Student: The target is an RNA polymerase alpha subunit C-terminal domain-containing protein from Nitrosomonadales: MHESIDPFVKLTPRTLRLLHEEGLTTVEKVVEVYRRNELFSIRNFGTKSLREIDTWFPVKPAKSQIALSIINDR

The starting antibody Fv, heavy (HC) and light (LC) chains each numbered sequentially, is: VH: EVQLVESGGGLVQPGGSLRLSCAASGFTFSSYTMSWVRQAPGKGPEWVANISSDGSETHYVDSVKGRFTISRDNAKNSLYLQMNSLRAEDTAVYYCARPALGAGFFNYWGQGTLVTVSS VL: DIQMTQSPSSLSASVGDRVTVTCRASEFISSKLNWYQQKPGKAPKVLIYAANILYSGVPSRFSGSGSGTDFTLTISSLQPEDFATYYCQQDYSTSPTFGQGTKLEIK

Where do they meet?

Tutor: Around target Glu21 and Glu22, the following loop, and the stretch near Ser41. HC CDR3 surrounds target Glu22, HC CDR1 meets target Ser41, and LC CDR2 lies against target Arg17, Glu21 and Thr25. All structures and outcomes here are computed, with no experiment behind them.

Student: What does HC p.Gly102Ala/LC p.Tyr49Asp do?

Tutor: It is predicted to be strongly advantageous and becomes the working design. HC Ala102 keeps its backbone hydrogen bond with target Glu22 and trades a bond to Lys29 for packing against Leu24. LC Asp49 only grazes target Gly23, giving up the tyrosine's contacts with target His20 and Thr25. HC Tyr32 and Leu101 gain bonds to the target backbone. The loop may settle better, though neither mutation can claim sole credit.

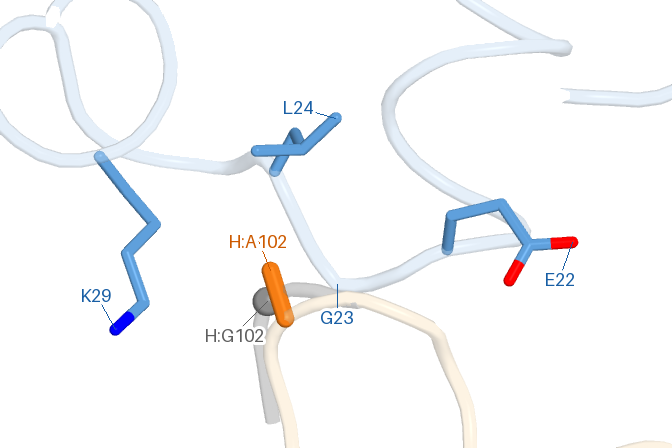
HC p.Gly102Ala beside target Glu22, Leu24 and Lys29, with old side chains gray, new ones orange and target residues blue. The close-ups each come from a single predicted structure, whose polar contacts are dashed; the text counts only contacts that most of the models share.

Student: And HC p.Leu101Met/p.Ala102Gly?

Tutor: This mutant is predicted to be damaging. HC Met101 reaches target Val33, but HC Gly102 regains the Lys29 bond while losing the Leu24 packing, and HC Tyr32 lets go of target Ser41. Those losses may outweigh the extra reach.

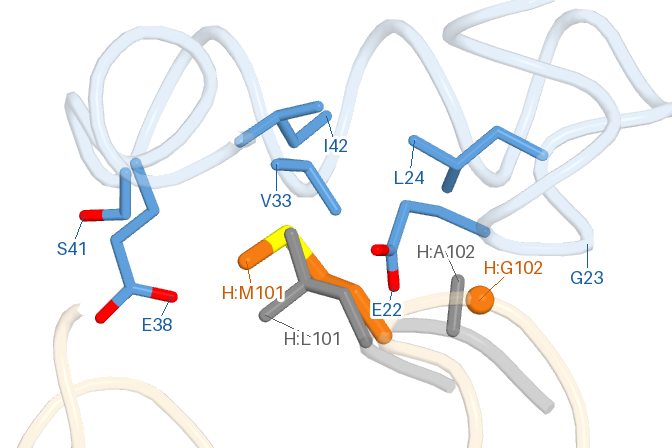
HC p.Leu101Met/p.Ala102Gly near target Glu22, Leu24, Val33 and Ile42.

Student: How about HC p.Tyr32Leu/p.Leu101Ser?

Tutor: The pair is predicted to be severely damaging, with no reliable placement on the target. HC Tyr32 lies against target Glu22 and Ser41, and HC Leu101 against Glu22 and Ile42. Shrinking both probably strips away much of the nonpolar cover there.

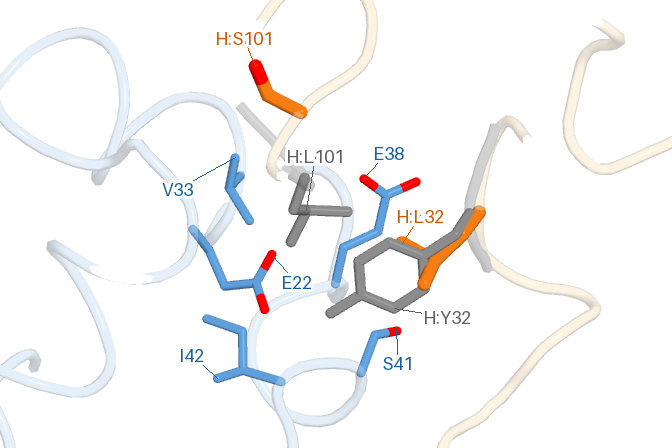
HC p.Tyr32Leu/p.Leu101Ser overlaid on the earlier pose, near target Glu22, Ser41 and Ile42.

Student: What happens with HC p.Ser31Trp/LC p.Ser56Thr?

Tutor: It is predicted to be very damaging, and the binding mode becomes uncertain. HC Ser31 hydrogen-bonds to target Ser41, and LC Ser56 to target Glu21. A bulky indole or an added methyl could disturb those close polar contacts.

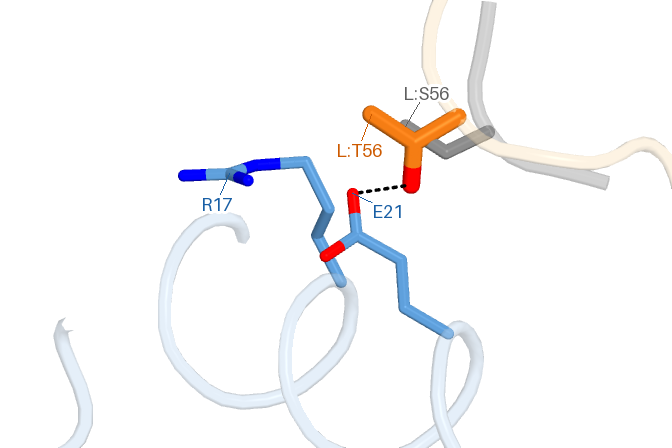
LC p.Ser56Thr beside target Arg17 and Glu21.

Student: What about HC p.Tyr108Phe/LC p.Ser56Asn?

Tutor: Predicted to be advantageous, this mutant becomes the working design. HC Phe108 rests against target Glu21, where the tyrosine has no lasting contact. LC Asn56 leaves target Glu21 and bonds to the backbone of Arg17, still packing against that residue. The two may cooperate, the amide reaching the helix backbone while the ring covers the glutamate's carbon chain.

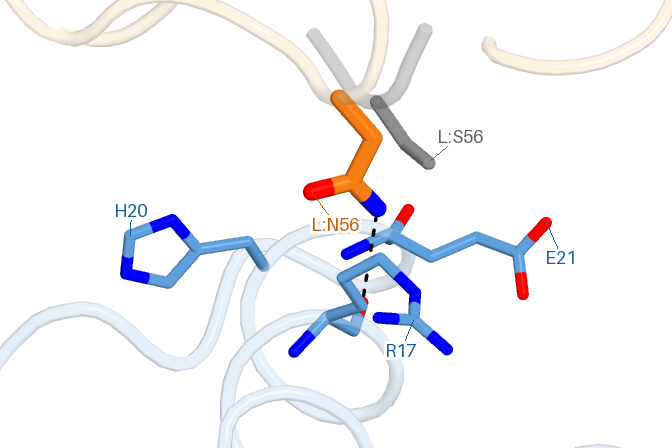
LC p.Ser56Asn with target Arg17, His20 and Glu21.

Student: And HC p.Ala102Arg/p.Phe105Ser?

Tutor: That is predicted to be highly damaging, and no dependable complex emerges. HC Ala102 sits by target Leu24, its backbone now bonded to Lys29 again, so arginine may bring crowding and charge repulsion. Serine also removes the HC Phe105 ring that covers target Gly23.

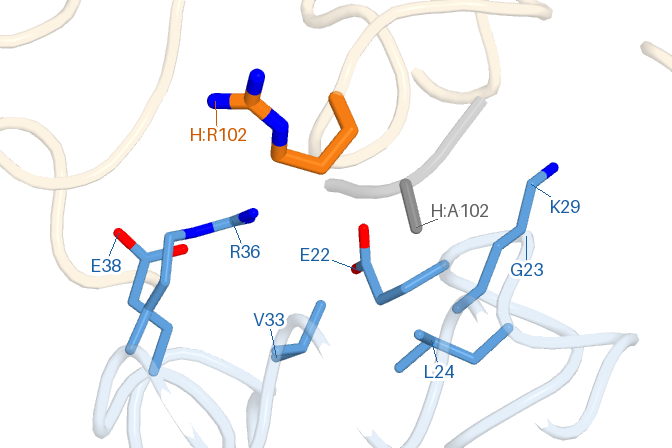
HC p.Ala102Arg superimposed on the earlier pose, near target Glu22, Leu24 and Lys29.

Student: How does HC p.Leu101Gly/LC p.Tyr55Gln fare?

Tutor: It is predicted to be severely damaging, leaving the docking unresolved. Glycine removes HC Leu101's packing against target Ile42 and may loosen the loop, while glutamine replaces the LC Tyr55 ring on target Glu21. Either loss could be responsible.

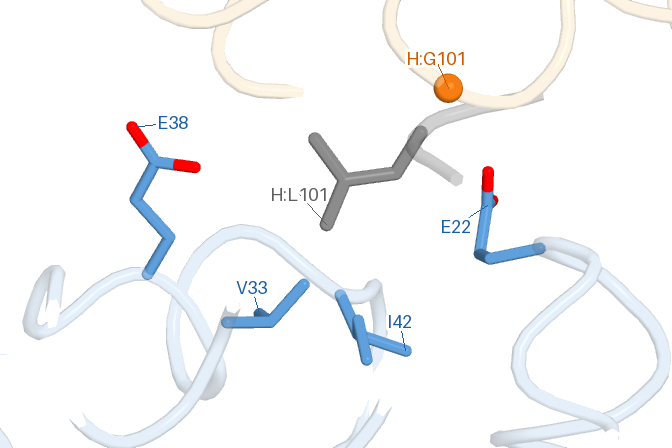
HC p.Leu101Gly laid over the earlier pose, near target Glu22 and Ile42.

Student: What of HC p.Ser31Asp/p.Ala103Trp?

Tutor: The combination is predicted to be strongly damaging and has no trustworthy pose. Aspartate at HC 31, the partner of target Ser41, puts negative charge near target Glu38. HC Ala103 only brushes target Glu22, Gly23 and Lys29, but that need not mean there is room for tryptophan.

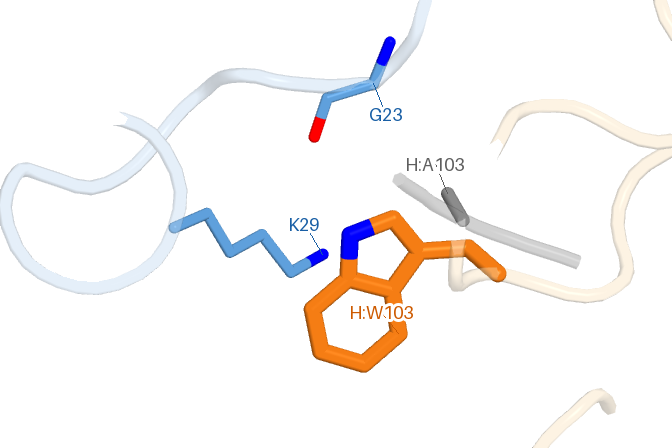
HC p.Ala103Trp overlaid on the earlier pose, beside target Gly23 and Lys29.

Student: And HC p.Arg98Lys/LC p.Tyr55Lys?

Tutor: This one is predicted to be very damaging. HC Lys98 preserves the salt bridge with target Glu22. LC Lys55, however, bonds to the backbone of target His20 instead of packing on Glu21, and HC Phe108 loses Glu21 too. Uncovering that glutamate is the likelier cost, and the nearby lysine forms no salt bridge to compensate.

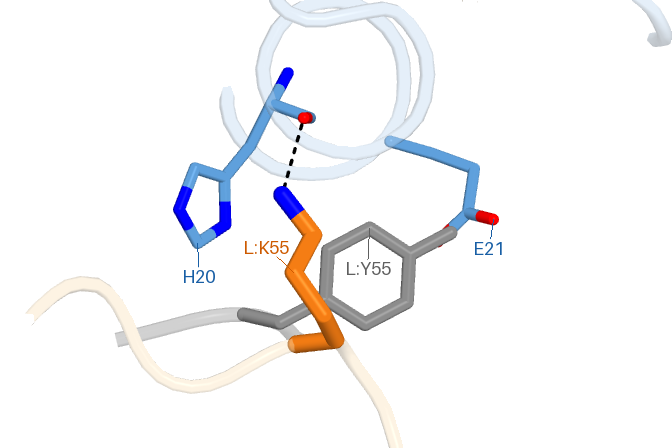
LC p.Tyr55Lys near target His20 and Glu21.

Student: What does HC p.Ser31Asn/p.Phe108Arg give?

Tutor: A mutant predicted to be highly damaging, with no settled position on the target. Asparagine may be too long to copy HC Ser31's bond to target Ser41. Arginine complements target Glu21 in charge, but sacrifices the flat ring of HC Phe108.

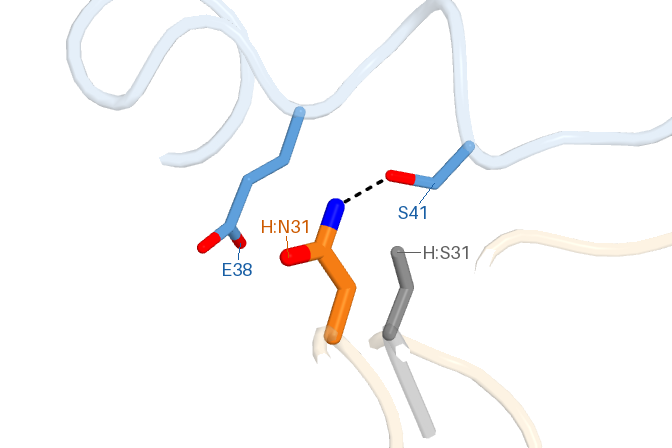
HC p.Ser31Asn beside target Glu38 and Ser41.

Student: How about LC p.Tyr55Arg/p.Asn56Gln?

Tutor: It is predicted to be severely damaging, and the complex cannot be modelled confidently. The LC Tyr55 ring on target Glu21 gives way to a flexible cation, and glutamine's extra carbon could misplace the amide that bonds to target Arg17's backbone.

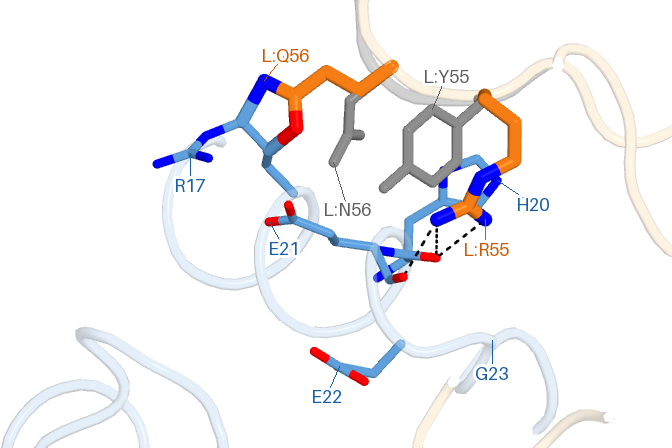
LC p.Tyr55Arg/p.Asn56Gln near target Arg17, His20 and Glu21.

Student: And HC p.Arg98Lys alone?

Tutor: Alone it is predicted to be advantageous, and it joins the working design. Both side chains form a salt bridge with target Glu22, so the contacts do not explain the gain. The result does point to LC Lys55 as the problem in the earlier pair.

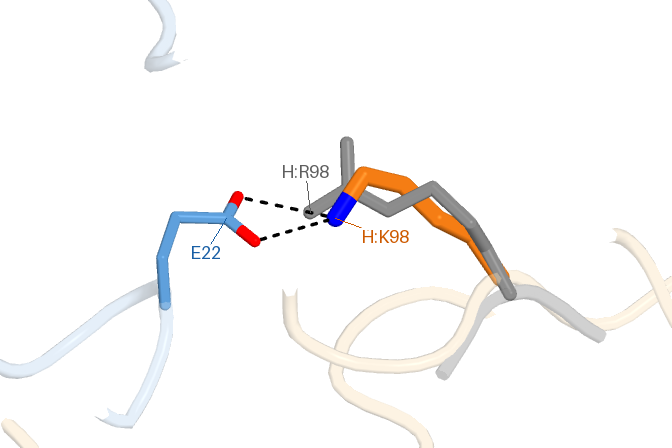
HC p.Arg98Lys with target Glu22.

Student: What about HC p.Leu101Met by itself?

Tutor: It is predicted to be damaging. Methionine keeps the leucine's contacts with target Glu22 and Ile42 and adds Val33 and Ser41, but HC Tyr32 stops packing against target Ser41, as in the earlier methionine mutant. The longer side chain may be competing with its neighbor, so touching more residues need not help.

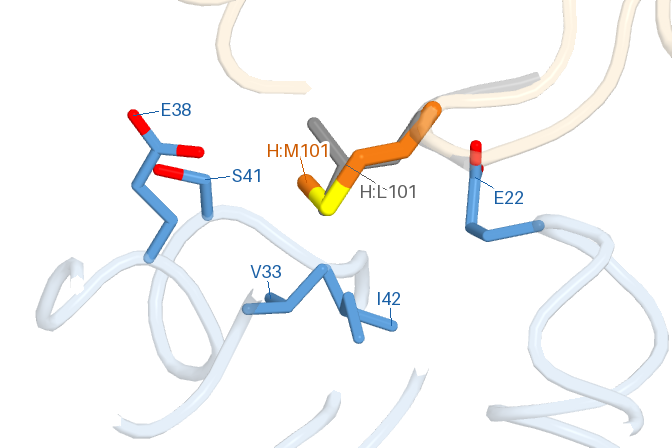
HC p.Leu101Met among target Glu22, Val33, Ser41 and Ile42.

Student: And LC p.Asn56Ser?

Tutor: This reversion is predicted to be strongly damaging. Serine lies against target Arg17 and Glu21 but lacks the bond to Arg17's backbone, and HC Phe108 comes off target Glu21. Asparagine therefore matters in this background, perhaps partly by helping to position that ring.

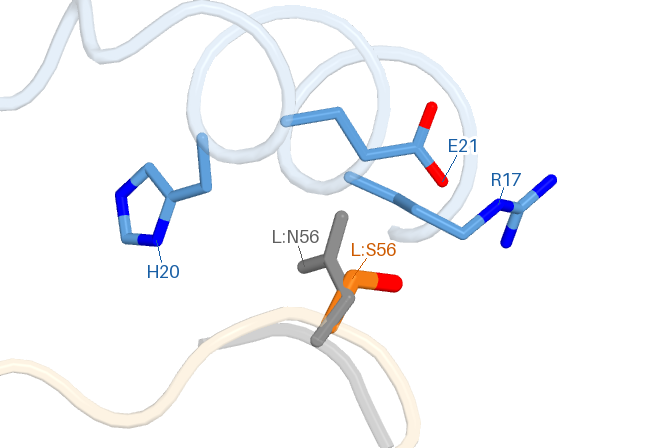
LC p.Asn56Ser beside target Arg17, His20 and Glu21.

Student: How does HC p.Ser31Trp/LC p.Tyr55Phe do?

Tutor: It is predicted to be very damaging, with no credible pose. Phenylalanine retains a ring for target Glu21, so suspicion falls on tryptophan replacing the small partner of target Ser41. Neither mutation is tested alone, though, and LC Tyr55's hydroxyl could matter.

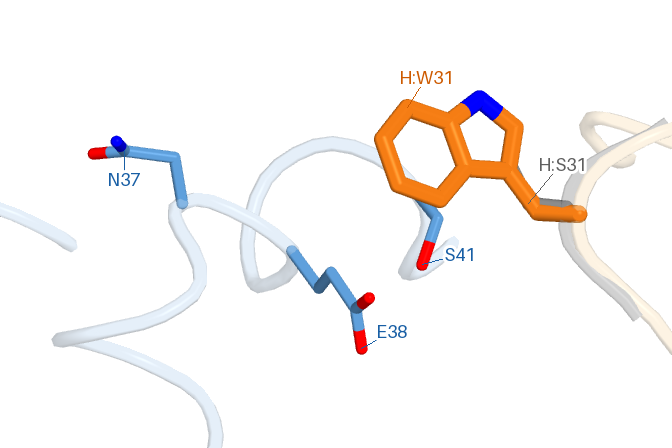
HC p.Ser31Trp near target Asn37, Glu38 and Ser41.

Student: What happens with HC p.Thr28Ser/p.Ala100Lys?

Tutor: Predicted to be highly damaging, it leaves the antibody's placement in doubt. HC Thr28 hardly reaches target Ser41, whereas HC Ala100 sits directly against target Glu22. Lysine plausibly cannot fit there, despite its complementary charge.

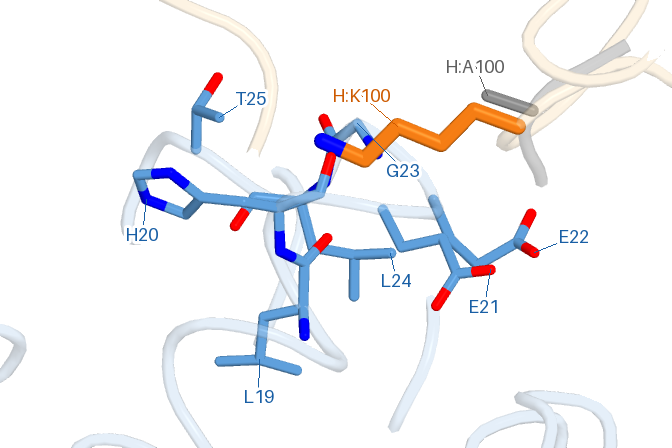
HC p.Ala100Lys set on the earlier pose, near target Glu21, Glu22 and Gly23.

Student: And HC p.Tyr32Gly?

Tutor: This single mutation is predicted to be severely damaging. Tyrosine packs against target Glu22 and Ser41 and bonds to Ser41's backbone, while glycine keeps no stable contact. HC Ser31 also loses its bond to target Ser41, suggesting that the ring steadies this part of CDR1.

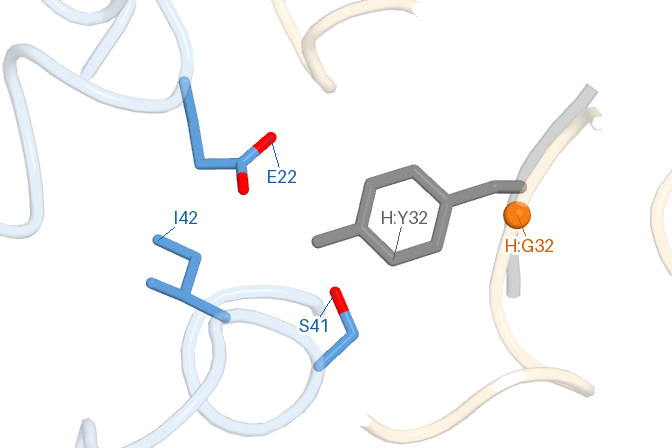
HC p.Tyr32Gly near target Glu22, Ser41 and Ile42.

Student: Which design is best overall?

Tutor: The one carrying HC p.Arg98Lys/p.Gly102Ala/p.Tyr108Phe and LC p.Tyr49Asp/p.Ser56Asn. Its interface is confidently modelled and predicted to be far better than the starting one. Its sequence is: VH: EVQLVESGGGLVQPGGSLRLSCAASGFTFSSYTMSWVRQAPGKGPEWVANISSDGSETHYVDSVKGRFTISRDNAKNSLYLQMNSLRAEDTAVYYCAKPALAAGFFNFWGQGTLVTVSS VL: DIQMTQSPSSLSASVGDRVTVTCRASEFISSKLNWYQQKPGKAPKVLIDAANILYNGVPSRFSGSGSGTDFTLTISSLQPEDFATYYCQQDYSTSPTFGQGTKLEIK

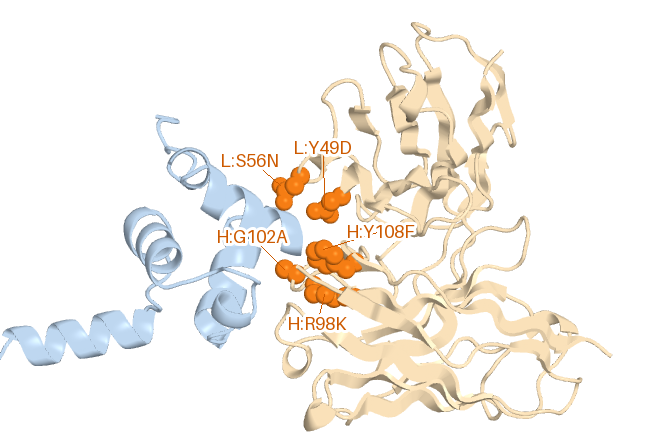
The whole final complex, target pale blue and binder pale orange, with side chains that differ from the start as orange spheres.

Student: So what does this target want from a binder?

Tutor: The predictions favor a close fit around target Glu22: a salt bridge from HC 98, with lysine preferred to arginine, and backbone hydrogen bonds from HC 101 and 102. The best design has small alanines at HC 100 and 102, leucine at HC 101 against target Ile42, and HC Phe105 over target Gly23.

On one flank, the predictions favor tyrosine at HC 32 and a small hydroxyl at HC 31 for target Ser41. On the other, they favor asparagine at LC 56 for target Arg17's backbone, with rings at LC 55 and HC 108 covering target Glu21.

They disfavor methionine at HC 101, glycine at HC 32 and reverting LC 56 to serine. On the less certain evidence of paired mutations, they also argue against bulk at HC 31, 100, 102 or 103, and against trading the rings for positive charges simply because the target offers glutamates.